Researcher: The target is 2-iminobutanoate/2-iminopropanoate deaminase: MSSIIRKIINTSKAPAAIGPYSQAVVVDRTMYVSGQLGMDPASGQLVEGGVQAQTKQALVNMGEILKEAGCGYDSVVKTTVLLADMNDFVSVNDVYKTFFSSSFPARAAYQVAALPRGGLVEIEAVAVLGPLTEVS

The starting antibody Fv, numbered sequentially along each chain, is: VH: QVQLQESGPGLVKPSQTLSLTCSFSGFSGSSTNYAVGWIRQPSGKGLEWLAYIVNEEYAYYNPSLKSRLTISKDTSKNQVSLKITSVTAADTAVYFCARIFDYTFDYWGQGTLVTVSS VL: DIQMTQSTSSLSASVGDRVTITCRASQRILNYVAWYQQKPGKAVKLLIYYASKLQSGVPSRFSGSGSGTDYTLTISSLQQEDFATYFCQQDLKFPLTFGQGTKLEIK

Predicted starting complex, target first:
Amino acid sequence: MSSIIRKIINTSKAPAAIGPYSQAVVVDRTMYVSGQLGMDPASGQLVEGGVQAQTKQALVNMGEILKEAGCGYDSVVKTTVLLADMNDFVSVNDVYKTFFSSSFPARAAYQVAALPRGGLVEIEAVAVLGPLTEVS
Amino acid sequence: QVQLQESGPGLVKPSQTLSLTCSFSGFSGSSTNYAVGWIRQPSGKGLEWLAYIVNEEYAYYNPSLKSRLTISKDTSKNQVSLKITSVTAADTAVYFCARIFDYTFDYWGQGTLVTVSS
Amino acid sequence: DIQMTQSTSSLSASVGDRVTITCRASQRILNYVAWYQQKPGKAVKLLIYYASKLQSGVPSRFSGSGSGTDYTLTISSLQQEDFATYFCQQDLKFPLTFGQGTKLEIK
Repeated sequence: MSSIIRKIINTSKAPAAIGPYSQAVVVDRTMYVSGQLGMDPASGQLVEGGVQAQTKQALVNMGEILKEAGCGYDSVVKTTVLLADMNDFVSVNDVYKTFFSSSFPARAAYQVAALPRGGLVEIEAVAVLGPLTEVS
Repeated sequence: QVQLQESGPGLVKPSQTLSLTCSFSGFSGSSTNYAVGWIRQPSGKGLEWLAYIVNEEYAYYNPSLKSRLTISKDTSKNQVSLKITSVTAADTAVYFCARIFDYTFDYWGQGTLVTVSS
Repeated sequence: DIQMTQSTSSLSASVGDRVTITCRASQRILNYVAWYQQKPGKAVKLLIYYASKLQSGVPSRFSGSGSGTDYTLTISSLQQEDFATYFCQQDLKFPLTFGQGTKLEIK
């Protein structure tokens, strides 16, 4: 009986996980991606341009973490979108929808009291590795 | 228990390269959950952050000094090194290394004095 | 860059006094402030992080407060071992920056 494999994902193309967490963890074929802020990994800062710019950067960061695990946005089956202000939801959604082309992930979206570093949006994900077959 | 200790040359001549080493224990040098950084303090003056490093691909520098600084990490030895090129008397300071966790400097070394003098 | 200003460079106080040290940031820093104690020849010690959270092993007579741009470190009843230099530091944005320090001296 083989043991269950756990793999820690770490890429320099997404913000470093300095603290008690990992950028992502893979167990069997399930990948758990830490919430991504709109932070530029090169500068260590939140990007300028408000919530839409931060949404784009958060999803770019997620994409780099997915790529490091050998998958992409079409492997994502669940997202959670955390908002500093629920009034931003439509603006966030306008950017979000450009990253997921079909078979959209299941999603929760809600407002929180505050996000780390003064972020406007944070997006976490669950992905499933390997080819997915769509059925009806 | 977390411990850090600086070592350096004590005296460096102007225009030379200053090399510093931080040896640490109580956490793994291979971990990406911690960073190690350098802070300096000229005599009677405040603290100035220089750089910190997570691994070879994740190093951050104070922009005012970036052209003269190189930070590196030897994970097998639990050591972080800092080089400062083209030193002048303005680089005379006590140099501290410190661990970063959750973006605060939670453990510091005792510091090592470096004097730049001809 | 975010400038951290400690307007008082030195304070004189007696054992048992309540002491307050202030720090002002050049812009809002969202409570991303740490406070450090420095004694000659010793490792610098983290006291307070995230404006008000007490680091493990630090006596409860130390506390931090503030918001926006204005932050304080308070020592509720000064002890002999508390005579030192105290620095604030912001950790919201790079470059990480420190206040100039406030030296606490025996009156």

Modeller: All structures and binding outcomes here are predictions from computed models of the binder with its target, not measurements.

Researcher: Is predicted binding diminished in the VL F94Y variant?

Modeller: No, it is predicted to be about the same, so the starting design remains the template, the best design so far. In CDR-L3, VL F94 rests against target G44, whereas tyrosine rests against target Q45. VH Y58 also gains a hydrogen bond to target Q23, but these shifts bring no clear benefit.

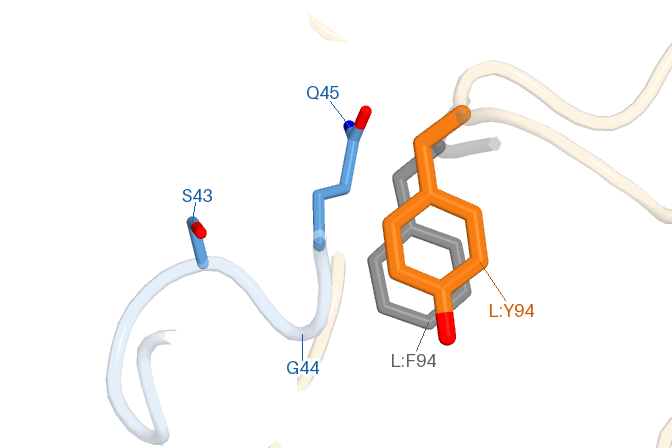
VL F94Y is shown near target S43, G44 and Q45, with the old side chain gray, the new one orange and target residues blue. Dashes in these pictures mark polar contacts in a single prediction; only those that persist from model to model count as bonds in the text.

Researcher: How does VL F94L compare with the template in expected affinity?

Modeller: It is predicted to outperform the template. Leucine gives up the ring's packing against target G44 and only grazes target S43 and Q45, so the contacts do not explain the gain. A smaller, nonaromatic side chain may fit beside this loop more easily than phenylalanine or tyrosine. VL F94L is carried forward.

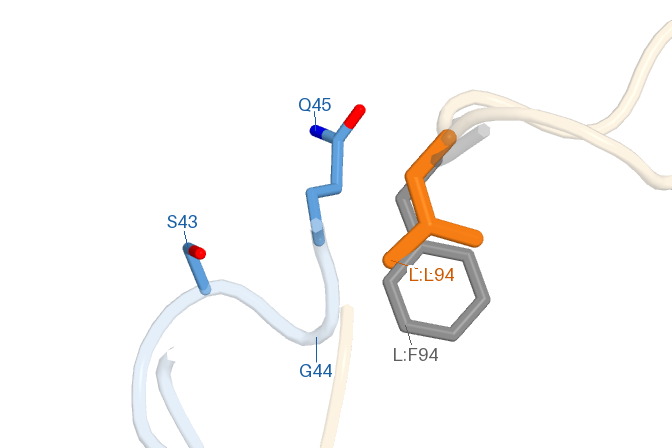
VL F94L is shown beside target S43, G44 and Q45.

Researcher: What effect does VL V33L have on recognition of the target?

Modeller: Predicted recognition looks essentially the same. Neither valine nor the longer leucine makes a lasting target contact from this CDR-L1 position, which probably explains the tolerance. The template keeps valine.

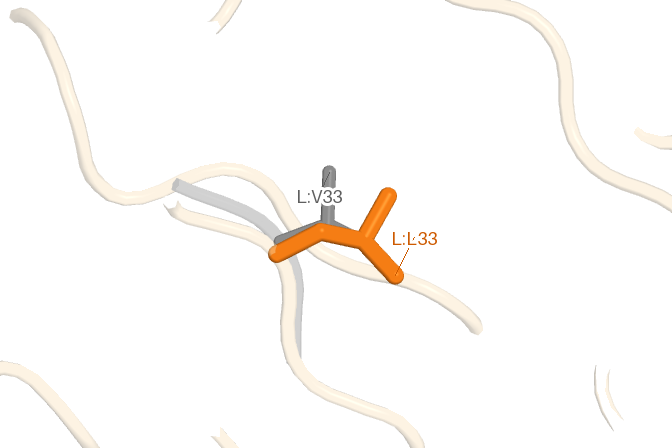
VL V33L is shown with no target residue close enough to be drawn.

Researcher: Does the VH V54F variant gain or lose modelled affinity?

Modeller: It is predicted to lose a great deal. VH V54, in CDR-H2, sits against target A16 and I18. Phenylalanine reaches the same residues, but the hydrogen bond from VH T32 to target N10 disappears. Both side chains are hydrophobic, so size is the likely problem: the ring may push neighbouring parts of the interface out of position. Valine stays.

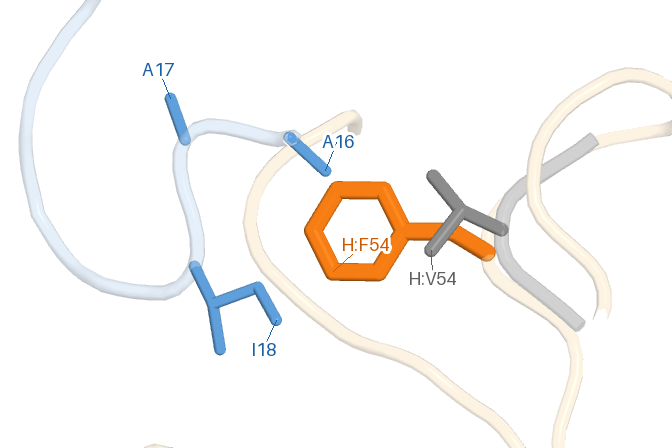
VH V54F is shown with target A16, A17 and I18.

Researcher: How would you describe the impact of VH I100L on binding?

Modeller: Most likely negligible, according to the prediction. Either isomer only brushes target I18 from CDR-H3. Elsewhere, VH Y58 gains packing against target T11 and a hydrogen bond to target Q23, while VH V54 loses its packing against target A16. The template is unchanged.

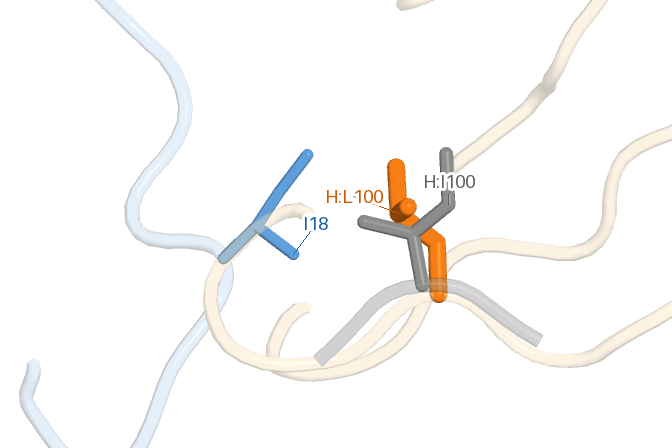
VH I100L is shown next to target I18.

Researcher: Does VH N33W diminish predicted binding?

Modeller: Yes, predicted binding is greatly diminished. VH N33, in CDR-H1, hydrogen-bonds to the backbone of target A17, G19 and Y21, and its own backbone also bonds to that of target G19. Tryptophan retains the backbone-to-backbone link and a bond to target Y21 but loses the others, and VH T32 loses its bond to target N10.

Asparagine's compact amide can both donate and accept hydrogen bonds, which suits an exposed loop backbone. The bulky indole has only a donor and probably cannot occupy the same space. The template keeps asparagine.

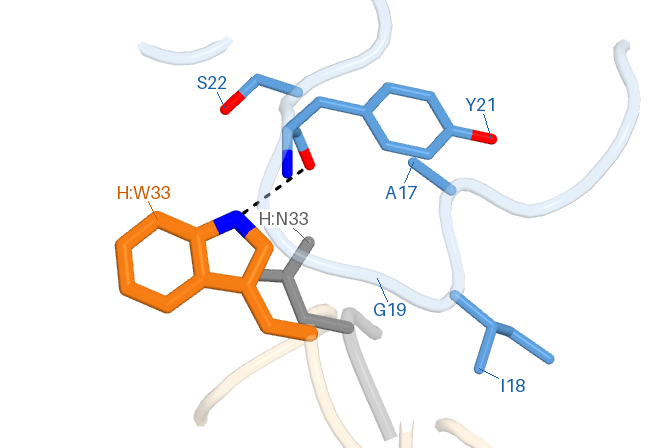
VH N33W is shown among target A17, I18, G19, Y21 and S22.

Researcher: How does the expected affinity of VL L30I compare with the template's?

Modeller: The two match closely in the prediction. Leucine and isoleucine both make only glancing contact with target R117 and G118, so moving the branch point of this CDR-L1 side chain seems to matter little. The substitution is not kept.

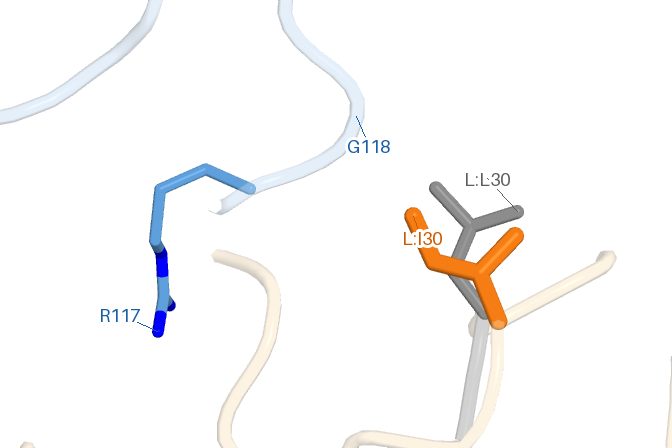
VL L30I is shown near target R117 and G118.

Researcher: What does VL L96W do to recognition of the target?

Modeller: Recognition is predicted to improve. Neither leucine nor tryptophan holds a steady contact with the target here, but nearby VL L94 now packs against target Q45. The benefit may therefore be indirect, with the larger side chain supporting CDR-L3 in a more suitable shape. VL L96W joins VL F94L in the template.

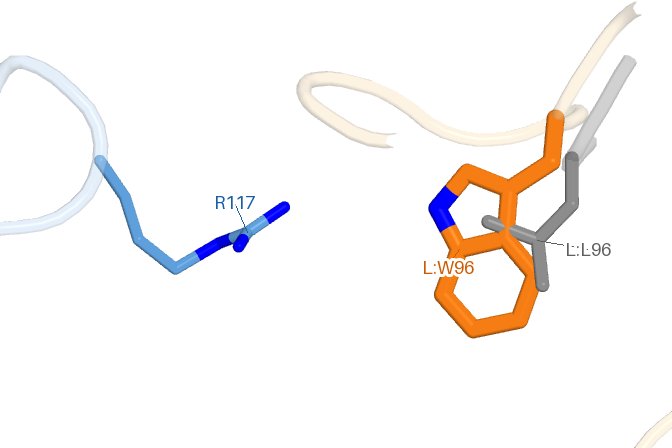
VL L96W is shown with target R117.

Researcher: Is modelled affinity gained or lost with VH F101V?

Modeller: The variant is predicted to lose affinity. VH F101, in CDR-H3, lies against target G19 and P20, whereas valine only skims target I18 and G19. Glycine and proline offer a surface well suited to an aromatic ring, and valine is probably too short to cover it. Phenylalanine stays.

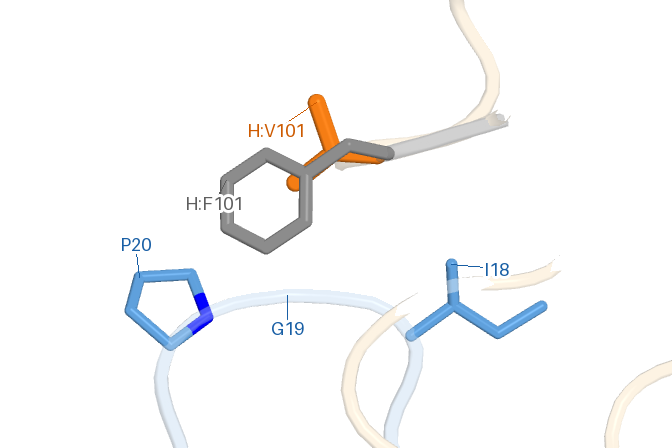
VH F101V is shown beside target I18, G19 and P20.

Researcher: What impact does VH Y60V have on binding?

Modeller: The predicted impact is most likely negligible. VH Y60, in CDR-H2, hydrogen-bonds to the backbone of target P41 and packs against target S43 and G44. Valine makes only faint contact with target A42 and S43.

Other residues adjust: VH Y58 trades its backbone bond at target S12 for one at target P41, VL L94 gains packing against target G44, and VH E57 loses packing against target S12. Neighbours taking over the tyrosine's partners may explain the tolerance. The template retains tyrosine.

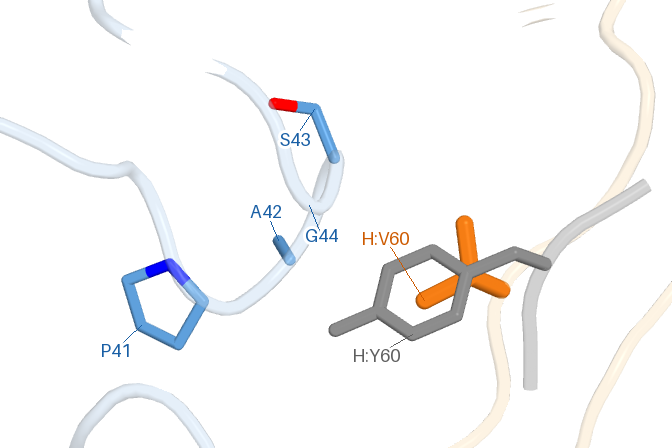
VH Y60V is shown with target P41, A42, S43 and G44.

Researcher: Is expected binding diminished by VH Y103H?

Modeller: Yes, it is diminished in the prediction. In the template, VH Y103 of CDR-H3 packs against target I18 and R117, and histidine keeps only the arginine contact. The smaller, more polar ring is probably a poorer partner for the hydrophobic isoleucine. Tyrosine stays.

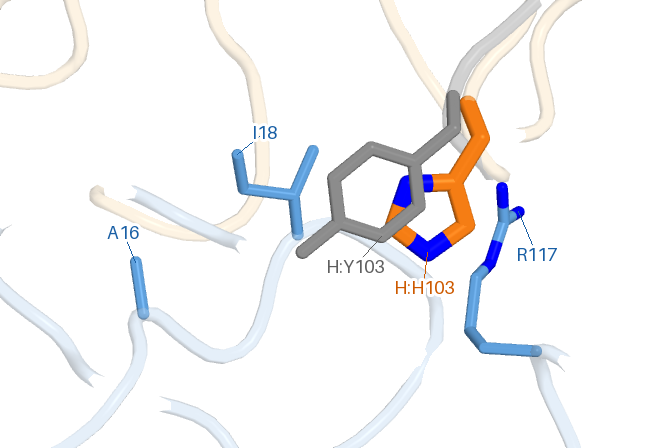
VH Y103H is shown near target A16, I18 and R117.

Researcher: How does VH A35Y compare with the template in modelled affinity?

Modeller: It is predicted to fall short. VH A35, in CDR-H1, scarcely reaches target I18, while tyrosine packs against target A16 and I18. However, VH N33 loses its backbone-to-backbone bond with target G19, VH V54 its packing against target I18, and VH E57 its packing against target S12. The ring appears to win its own contacts by displacing more useful ones, so the template keeps alanine.

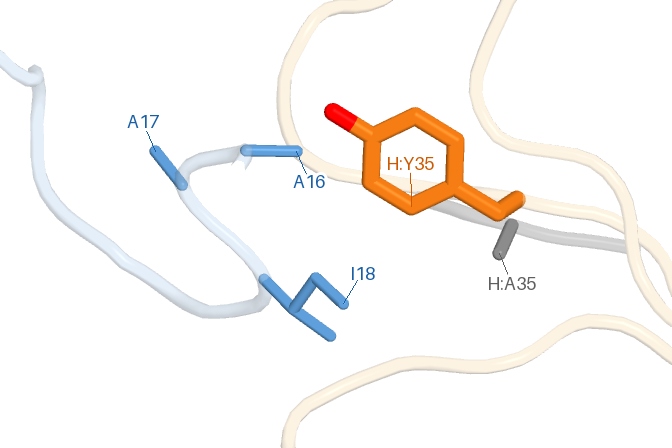
VH A35Y is shown beside target A16, A17 and I18.

Researcher: How is recognition affected in the VH Y58I trial?

Modeller: Predicted recognition looks essentially unchanged. In the current template, VH Y58 of CDR-H2 hydrogen-bonds to the backbone of target T11 and S12 and lies against target S12 and A16. Isoleucine retains only the packing against target S12, which suggests that the tyrosine's other contacts bring little net benefit. The template stays as it is.

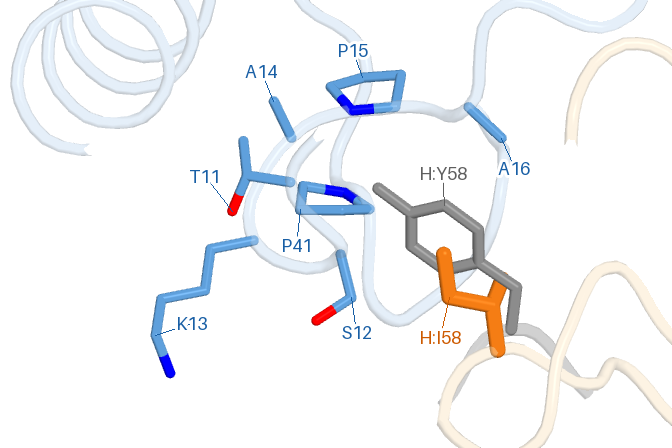
VH Y58I is shown with target T11 through A16 and P41.

Researcher: Does VH Y58Q gain or lose expected affinity against the template?

Modeller: It is predicted to gain affinity. Glutamine keeps the packing and backbone hydrogen bond at target S12, gives up the contacts with target T11 and A16, and bonds to the backbone of target A14. Since isoleucine makes little difference, removing the ring is unlikely to be the whole reason. A flexible amide may meet this backbone with better geometry than tyrosine, while offering hydrogen bonds that isoleucine's side chain cannot. VH Y58Q is carried forward.

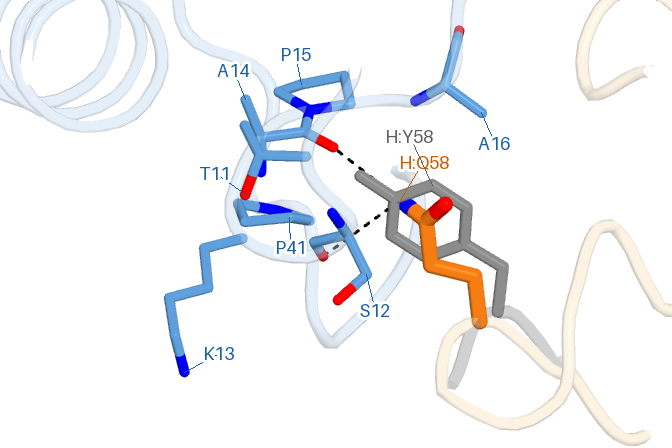
VH Y58Q is shown with target T11 through A16 and P41.

Researcher: Which design is best overall?

Modeller: The one combining VL F94L, VL L96W and VH Y58Q. It is predicted to bind far better than the starting design, and its interface is modelled with confidence. Its sequence is: VH: QVQLQESGPGLVKPSQTLSLTCSFSGFSGSSTNYAVGWIRQPSGKGLEWLAYIVNEEQAYYNPSLKSRLTISKDTSKNQVSLKITSVTAADTAVYFCARIFDYTFDYWGQGTLVTVSS VL: DIQMTQSTSSLSASVGDRVTITCRASQRILNYVAWYQQKPGKAVKLLIYYASKLQSGVPSRFSGSGSGTDYTLTISSLQQEDFATYFCQQDLKLPWTFGQGTKLEIK

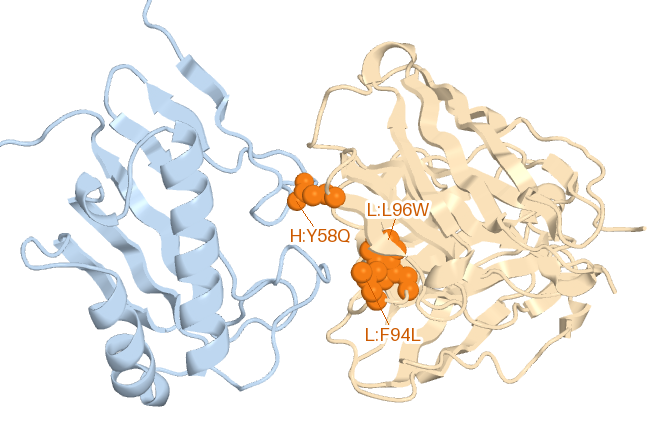
The whole final complex is shown with the target pale blue, the binder pale orange and the side chains that differ from the start as orange spheres.

Researcher: What does this target want from a binder?

Modeller: The site is made of loops, and the predictions favor amides that hydrogen-bond to their backbone: asparagine at VH 33 for target A17, G19 and Y21, and glutamine at VH 58 for target S12 and A14. Around target I18 to P20, they favor phenylalanine at VH 101 and tyrosine at VH 103, alongside a compact valine at VH 54 and alanine at VH 35. In CDR-L3, they prefer leucine at VL 94, which in the final model packs against target Q45 and bonds to it through backbone, and tryptophan at VL 96, apparently as indirect support.

VH T32 and E57 also engage target N10 and S12 respectively, and VL Y32, D91 and L92 hold target R117, though no trial tests alternatives there. VH Y60 contacts the target loop from P41 to G44 but tolerates replacement by valine.

The predictions argue against bulky rings at VH 33, 35 and 54, and against shrinking the aromatic side chains at VH 101 and 103. Conservative swaps at VL 30, VL 33 and VH 100 offer little. Overall, they favor side chains that fit without disturbing their neighbours' contacts.